Designing a minibinder against a bacterial DUF3368 domain-containing protein

The target sequence is: MNKRTVINAGPLVALSLLERLDLLPALFREFWIPAPVYAEVIIAGLGRPGAADLSAPQWVAHIRQGPEPDPLLVAELDPGEASVIALARTLLPCTVIIDERRGRRIAHQIYGLPVKGTAGLLAEARRRGLVGDLRPMLYQLKAAGYFLADSVIDAACEAAEDPD

The starting binder sequence is: GKLDIGEAVLVVLVRYDNNITLIIIVLKLDKEVRKQIKKVAKEFFKLGKKKAKELEKELGVKAKVKQRSYKKKEGLAIIITINLSKKKKKKR

In silico complex, binder last:
């Protein structure tokens, strides 16, 4: 996994729900939050308790405004996802953390960016001994309304046991 | 904690490398409050352009000022960015 990442709103909200935003600095040398993504999380209200955390200097320092996204990104993706890919392309080598299927496909297949989802991020955290059992954590997200197919959960748990 | 819908405005300023980014987030959707915040954002954008001109003159750099807006059901975000790049001073 690259030492540098750009994270989308969905995964950021998921880590906030798990109370594990600490995993970002633990897993990555650099992690960046696009300005549109930051705004999206604050507006969504899921991070209001975490918005106090996200408004603290330690998180605000990780906000970045990237270049204007390519027309393809604007046409196909919401502003948050578009901004993730646009910013990551200025920071290569860089992994993007995106859960939405179209965003992941465009990031990987068109822009050649390494992609992880929330489940993959947690699997890496497990492999490094930063979290406990993944299955309860992933079902906690699913119970909170975060869509995770059972096959994704199984794959993440399996990946957590494999050497990198 | 929980969401406090009564909070009207969050203002965040980030400075890094060659970028100054101001993020204004309005969480209250009252038409009059939104109208006032948009008016304030216009003034910040004008101030940003004026400051950018000063920096270009003082530092011999090129400055670009951009504004983007994102409207959501629960709020509005206005993002104003000043980006600086190296430029030779022009002589007359």

Every structure and every effect on binding described here is a computed prediction, at best a reasonable guess, and none has been measured.

Is the binder predicted to hold the target more tightly after swapping Val14 to Ile? No, predicted binding is essentially unchanged. Val14, on the binder's second strand, rests against target Ile63. Isoleucine adds a methyl group, but the variant cannot be placed reliably on the target, so its contacts offer no explanation. The starting design remains the parent, the best design so far, on which each step builds.

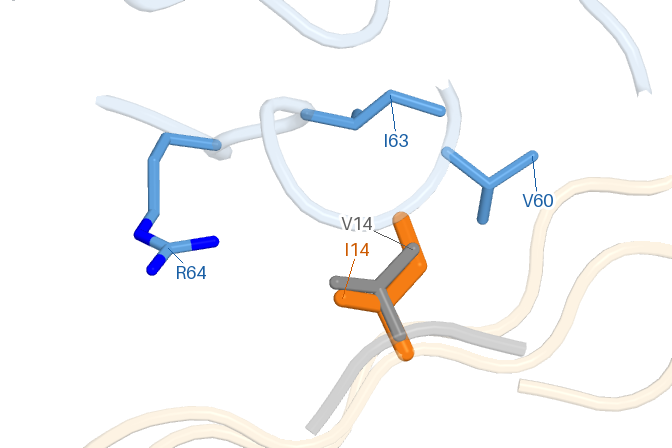
Binder Val14 to Ile near target Val60, Ile63 and Arg64, with the old side chain in gray, the new one in orange and the target's residues in blue. Each close-up shows one of several predicted models, with close polar atoms joined by dashes; a bond that most other predictions lack is treated as absent in the text.

Suppose we need a binder at least as good as the parent. Does Asn19 to Gln clear that bar? Yes, and it is predicted to surpass it. Asn19, on the third strand, only grazes Gln65 in a target loop. Glutamine lies against that residue and hydrogen-bonds to its backbone, probably because the extra methylene brings the amide within reach. Binder Tyr16 gives up its own bond to that backbone and gains contact with target Trp32. Gln19 is carried forward.

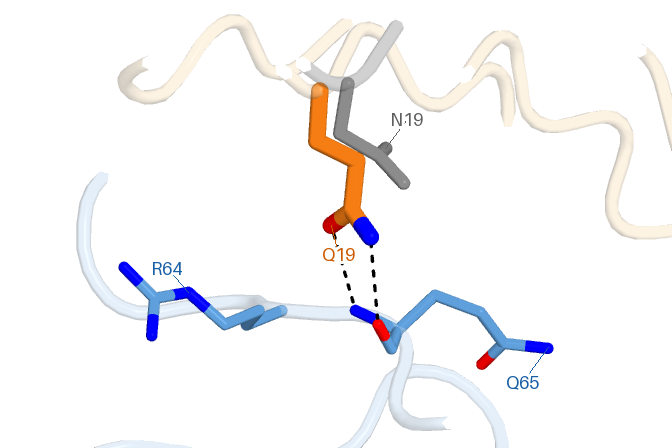
Binder Asn19 to Gln, with target Arg64 and Gln65.

What is the verdict on Arg68 to Gln together with Lys72 to Gly? Detrimental, by prediction. Both sit on the binder's fourth strand. Arg68 bonds to the backbone of target Gly66 and leans on Glu68, whereas glutamine bonds to Gln65 instead. Lys72 lies across the target's helical Glu40 and Ile43, while glycine hardly reaches Ile43. Uncovering that patch is a plausible cost, as is putting flexible glycine in a strand, but either swap could be responsible. The parent stays.

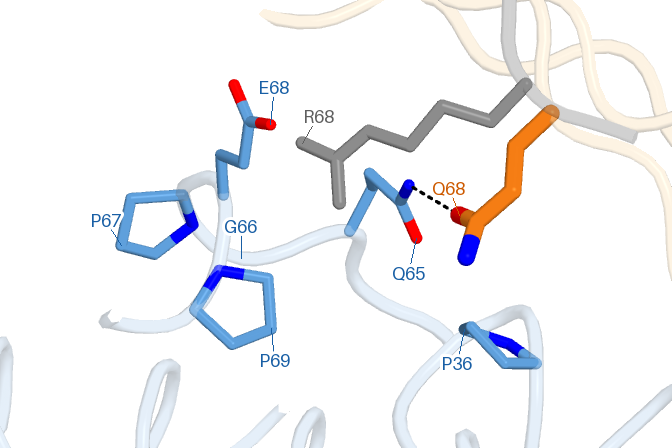
Binder Arg68 to Gln, with target Pro36 and the stretch from Gln65 to Pro69.

Does Lys72 to Phe, on its own, tighten binding? Yes, the variant is predicted to bind more tightly. The ring covers the same target residues as lysine, Glu40 and Ile43. Elsewhere, binder Tyr70 gains a hydrogen bond to target Gln65, and binder Ile79 comes to rest against that same residue. A positive charge beside Glu40 appears dispensable, and a broad nonpolar face probably suits Ile43 and the carbon stem of Glu40 better. Phe72 joins the parent.

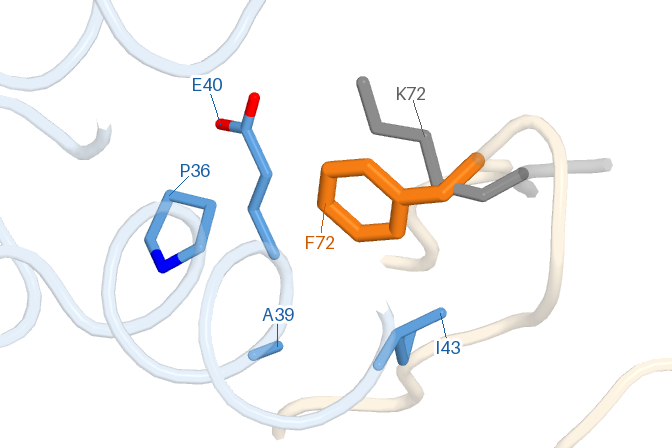
Binder Lys72 to Phe, with target Pro36, Ala39, Glu40 and Ile43.

Can a variant with Leu13 to Lys and Ala77 to Ile keep up with the parent? No, it is predicted to fall far short. Leu13, on the second strand, just brushes target Val60, and Ala77, on the fifth, brushes Ala39. The variant has no dependable modelled placement, so the cause is open. Lysine may put a charge in nonpolar surroundings, or isoleucine may crowd a space sized for alanine. Neither swap is kept.

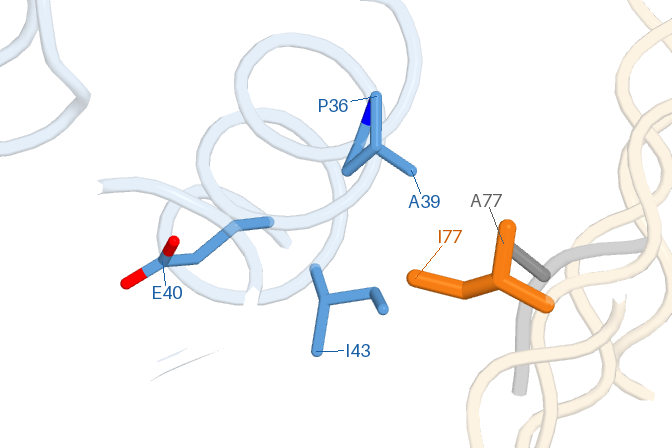
Binder Ala77 to Ile, with target Pro36, Ala39, Glu40 and Ile43.

How should we judge Leu10 to Phe with Glu74 to Leu? Neutral, in the prediction. On the second strand, Leu10 makes only glancing contact with target Ile42, and the larger phenylalanine settles against Leu46. Position 74, in a binder loop, skims target Ile43 with either side chain. Adding nonpolar surface at these apparently peripheral sites brings no net gain, and the parent stands.

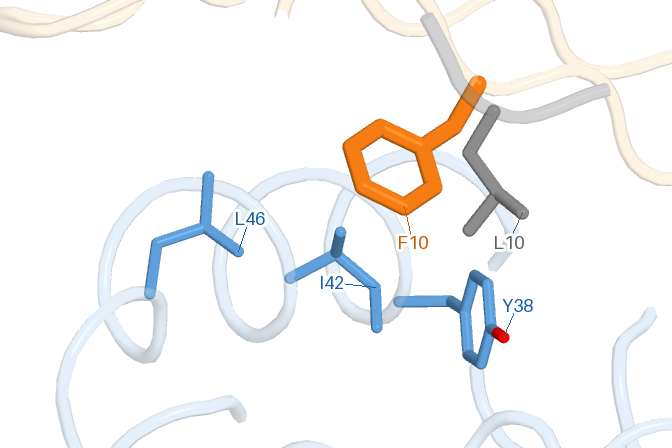
Binder Leu10 to Phe, with target Tyr38, Ile42 and Leu46.

Is binding tighter with Ala8 to Val and Phe72 to Glu? No, it is predicted to be far weaker. Binder loop position 8 has no lasting contact with the target before or after. Glu72 still lies against target Glu40 and Ile43, but now sets one negative charge beside another. Repulsion and the loss of the ring are the likeliest causes, although Val8 is not tested separately. A new contact between binder Leu10 and target Tyr38 does not compensate, and both swaps are dropped.

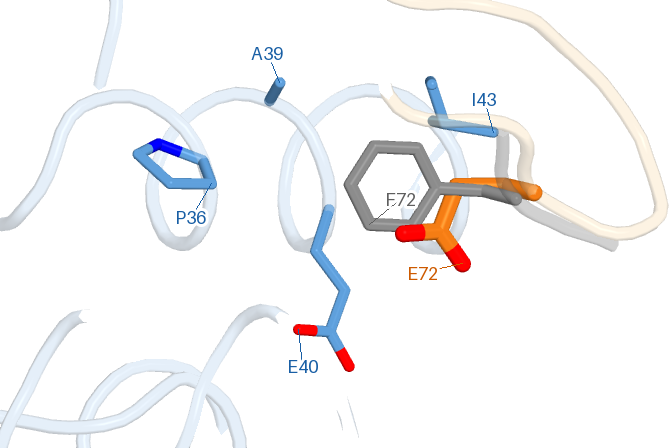
Binder Phe72 to Glu, with target Pro36, Ala39, Glu40 and Ile43.

Does Ile23 to Leu meet the parent's standard? Yes, it is predicted to match it. From the third strand, Ile23 touches target Ala35 and Ile63, while leucine, branching farther from the backbone, meets Tyr38 instead. Binder Val14 picks up target Val60 and Ala61, and binder Phe72 picks up Ala39. This looks like an even trade among nonpolar contacts, and the parent keeps Ile23.

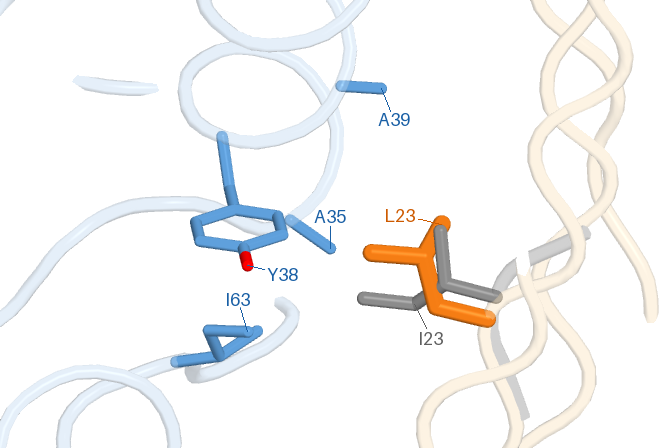
Binder Ile23 to Leu, with target Ala35, Tyr38, Ala39 and Ile63.

What is the verdict on Leu13 to Ile with Ile79 to Leu? The pair is predicted to be detrimental. Position 13 grazes target Val60 either way. On the fifth strand, Ile79 fits against target Ala35, Pro36 and Gln65. Leucine loses Pro36, and binder Thr81 also slips off Gln65. The visible losses suggest that shape matters at position 79, since the two side chains are equal in size, but Ile13 may contribute. Neither is kept.

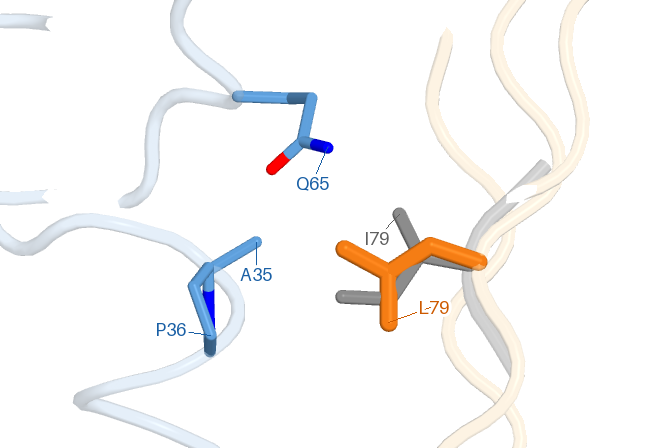
Binder Ile79 to Leu, with target Ala35, Pro36 and Gln65.

Do Leu27 to Thr and Gln36 to Asn give a tighter binder? Yes, tighter binding is predicted. Leu27, in a binder loop, contacts target Ile43 and Leu46, and threonine retains only Ile43. Position 36, in the binder's first helix, makes no persistent target contact in either form. The contacts do not explain the gain, though a smaller, more polar residue might suit a partly exposed loop. Both swaps pass into the parent.

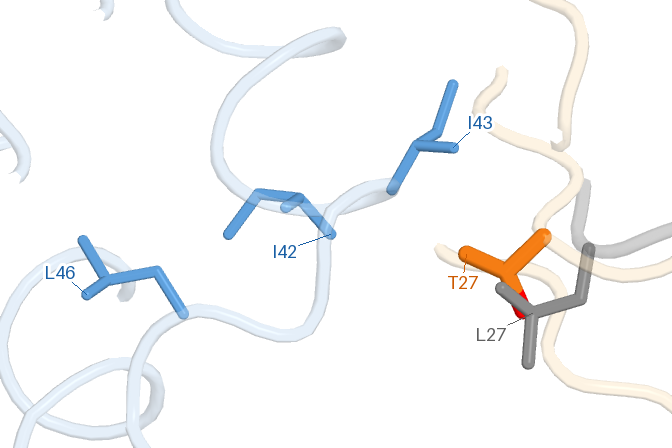
Binder Leu27 to Thr, with target Ile42, Ile43 and Leu46.

Is a variant with Leu13 to Met, Ile23 to Val, Arg68 to Asn and Lys71 to Leu at least as good as the parent? Yes, it is predicted to be about equal. Met13 and Leu71, both on strands, lose faint contacts with target Val60 and Pro79 respectively. The shorter Val23 only skims target Ala35, Tyr38, Ala39 and Ile63. Asn68 trades arginine's bonds to the backbone of target Gly66 and Pro67 for bonds to Gln65 and Glu68. Binder Val14 gains target Ala61, while binder Ile25, Tyr70 and Phe72 lose their links to Tyr38, Gln65 and Pro36 respectively. The contacts alone do not explain the tie, and the parent is retained.

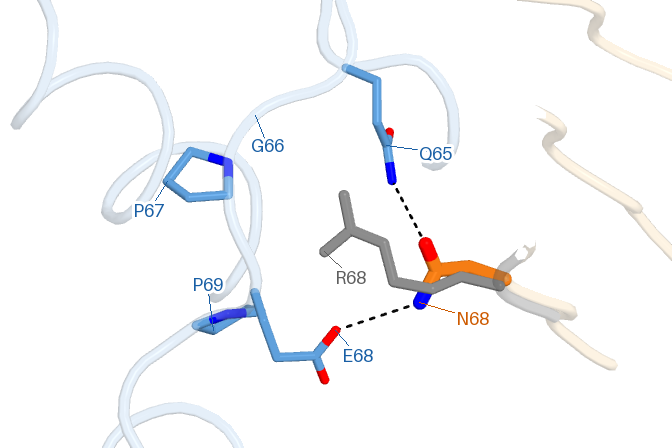
Binder Arg68 to Asn, with the target stretch from Gln65 to Pro69.

How do Asn18 to Asp and Ile23 to Met fare? Together they are predicted to be beneficial. Asn18, in a binder loop, has no stable partner, whereas negatively charged aspartate forms a salt bridge with target Arg64. Methionine keeps target Ala35 and Ile63 and adds Tyr38 and Ala39, its long, flexible chain apparently spanning a pocket that the branched residues fill only in part. Binder Tyr16 gains backbone bonds to target Ala61 and Ile63, though binder Val12, Phe72 and Thr81 shed some contact. The credit cannot be divided, and both swaps are kept.

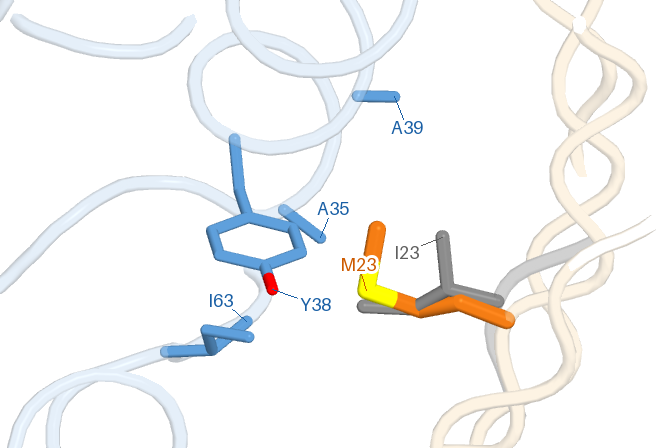
Binder Ile23 to Met, with target Ala35, Tyr38, Ala39 and Ile63.

Does combining Ile5 to Tyr, Tyr16 to Trp, Phe72 to Thr and Leu76 to Ala strengthen binding? No, predicted binding is weaker. Loop position 5 stays clear of the target, and strand position 76 still only brushes target Ile43. Trp16, in a loop, keeps target Trp32 but loses tyrosine's packing and hydrogen bonds at Ala61 and Ile63. Thr72 scarcely reaches the Ala39, Glu40 and Ile43 patch that phenylalanine covers, and binder Arg68 and Tyr70 lose contact with target Gln65. The result fits a preference for nonpolar bulk at 72 without isolating it. The parent stays.

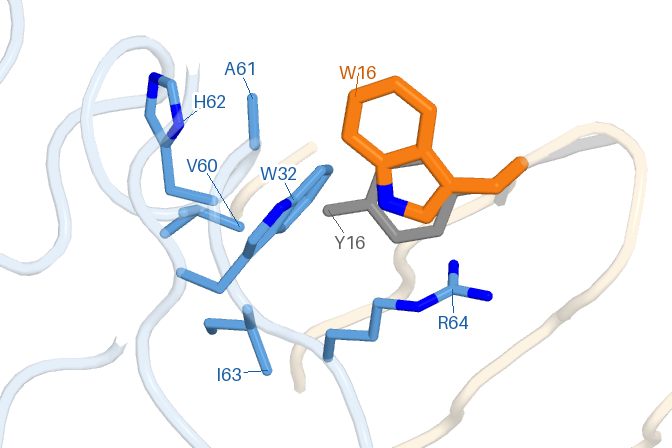
Binder Tyr16 to Trp, with target Trp32 and the stretch from Val60 to Arg64.

Does Arg68 to Asn alone hold the parent's level? Yes, it is predicted to match it. Arginine lies along target Gln65 and bonds to the backbone of Gly66 and Pro67, while asparagine simply bonds to Gln65. This target loop seems to accept different polar partners, with no need for a positive charge at 68. That also makes Gly72 the stronger suspect in its earlier pairing with Gln68. With nothing gained, Arg68 remains.

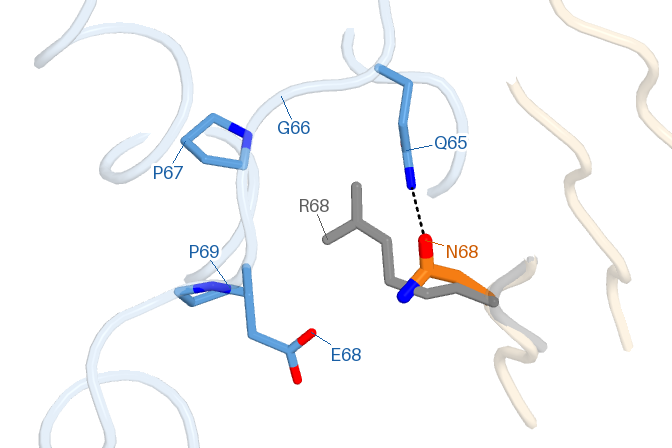
Binder Arg68 to Asn, with target Gln65, Gly66, Pro67, Glu68 and Pro69.

What is the verdict on Lys2 to Val, Tyr16 to Gly, Thr21 to Ile and Glu74 to Pro? The set is predicted to be beneficial. On the first strand, Val2 meets target Ser55, where lysine had no regular partner. Gly16 surrenders all of tyrosine's contacts, but on the third strand Ile21 lies along target Ile63, Arg64 and Gln65, where threonine only grazed Gln65. Pro74 skims target Ile43 as glutamate did. Binder Phe72 extends to target Pro36 and Pro79, and binder Thr81 replaces Ile79 against Gln65. Ile21's nonpolar surface may make up for the missing ring, though no swap here is isolated. All four are kept.

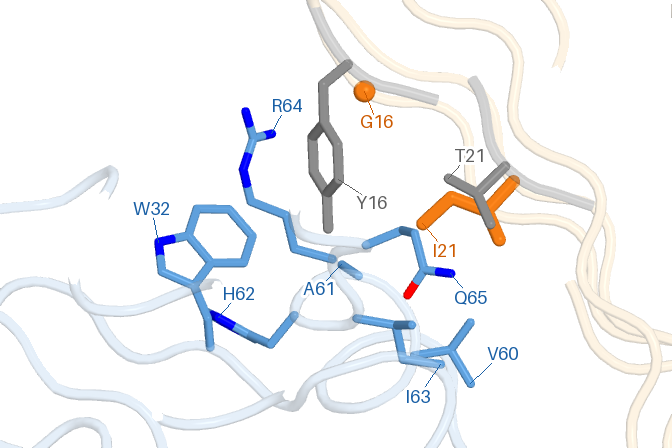
Binder Tyr16 to Gly and Thr21 to Ile, with target Trp32 and the stretch from Val60 to Gln65.

That step yields the best design overall, predicted to bind far better than the starting one, with a confidently modelled interface. It carries Val2, Gly16, Asp18, Gln19, Ile21, Met23, Thr27, Asn36, Phe72 and Pro74.

Its sequence is: GVLDIGEAVLVVLVRGDDQIILMIIVTKLDKEVRKNIKKVAKEFFKLGKKKAKELEKELGVKAKVKQRSYKFKPGLAIIITINLSKKKKKKR

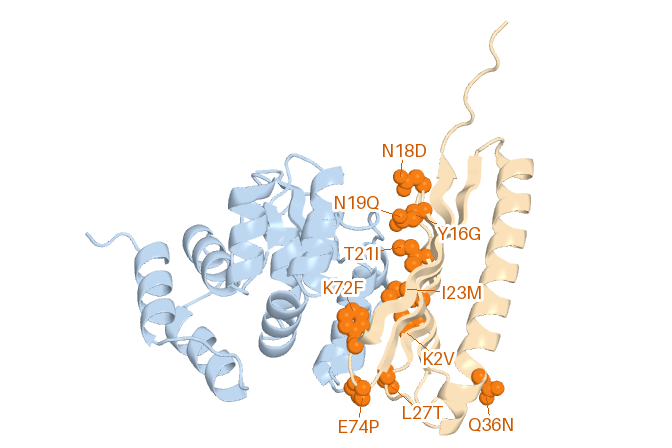
The whole final complex, with the target in pale blue, the binder in pale orange and the side chains that differ from the start as orange spheres.

What, then, does this target want? The predictions favor nonpolar strand residues over its helical face from Ala35 to Ile43: a long, flexible Met23, branched Ile25 and Ile79, and aromatic rings at 70 and 72. Along the target loop from Ile63 to Glu68, they favor nonpolar Val14 and Ile21 against Ile63, an acid at 18 for Arg64, and hydrogen-bonding side chains at 19, 68 and 70. The gains from Gln19 and Phe72 are the best supported, since each is tested alone. Position 68 tolerates asparagine, and Tyr16 is expendable in the final combination.

The predictions argue against a small residue at binder position 72, and especially against an acid there, beside target Glu40. They also advise caution with Lys13, Ile77 and Leu79, though each loses only in company with another swap.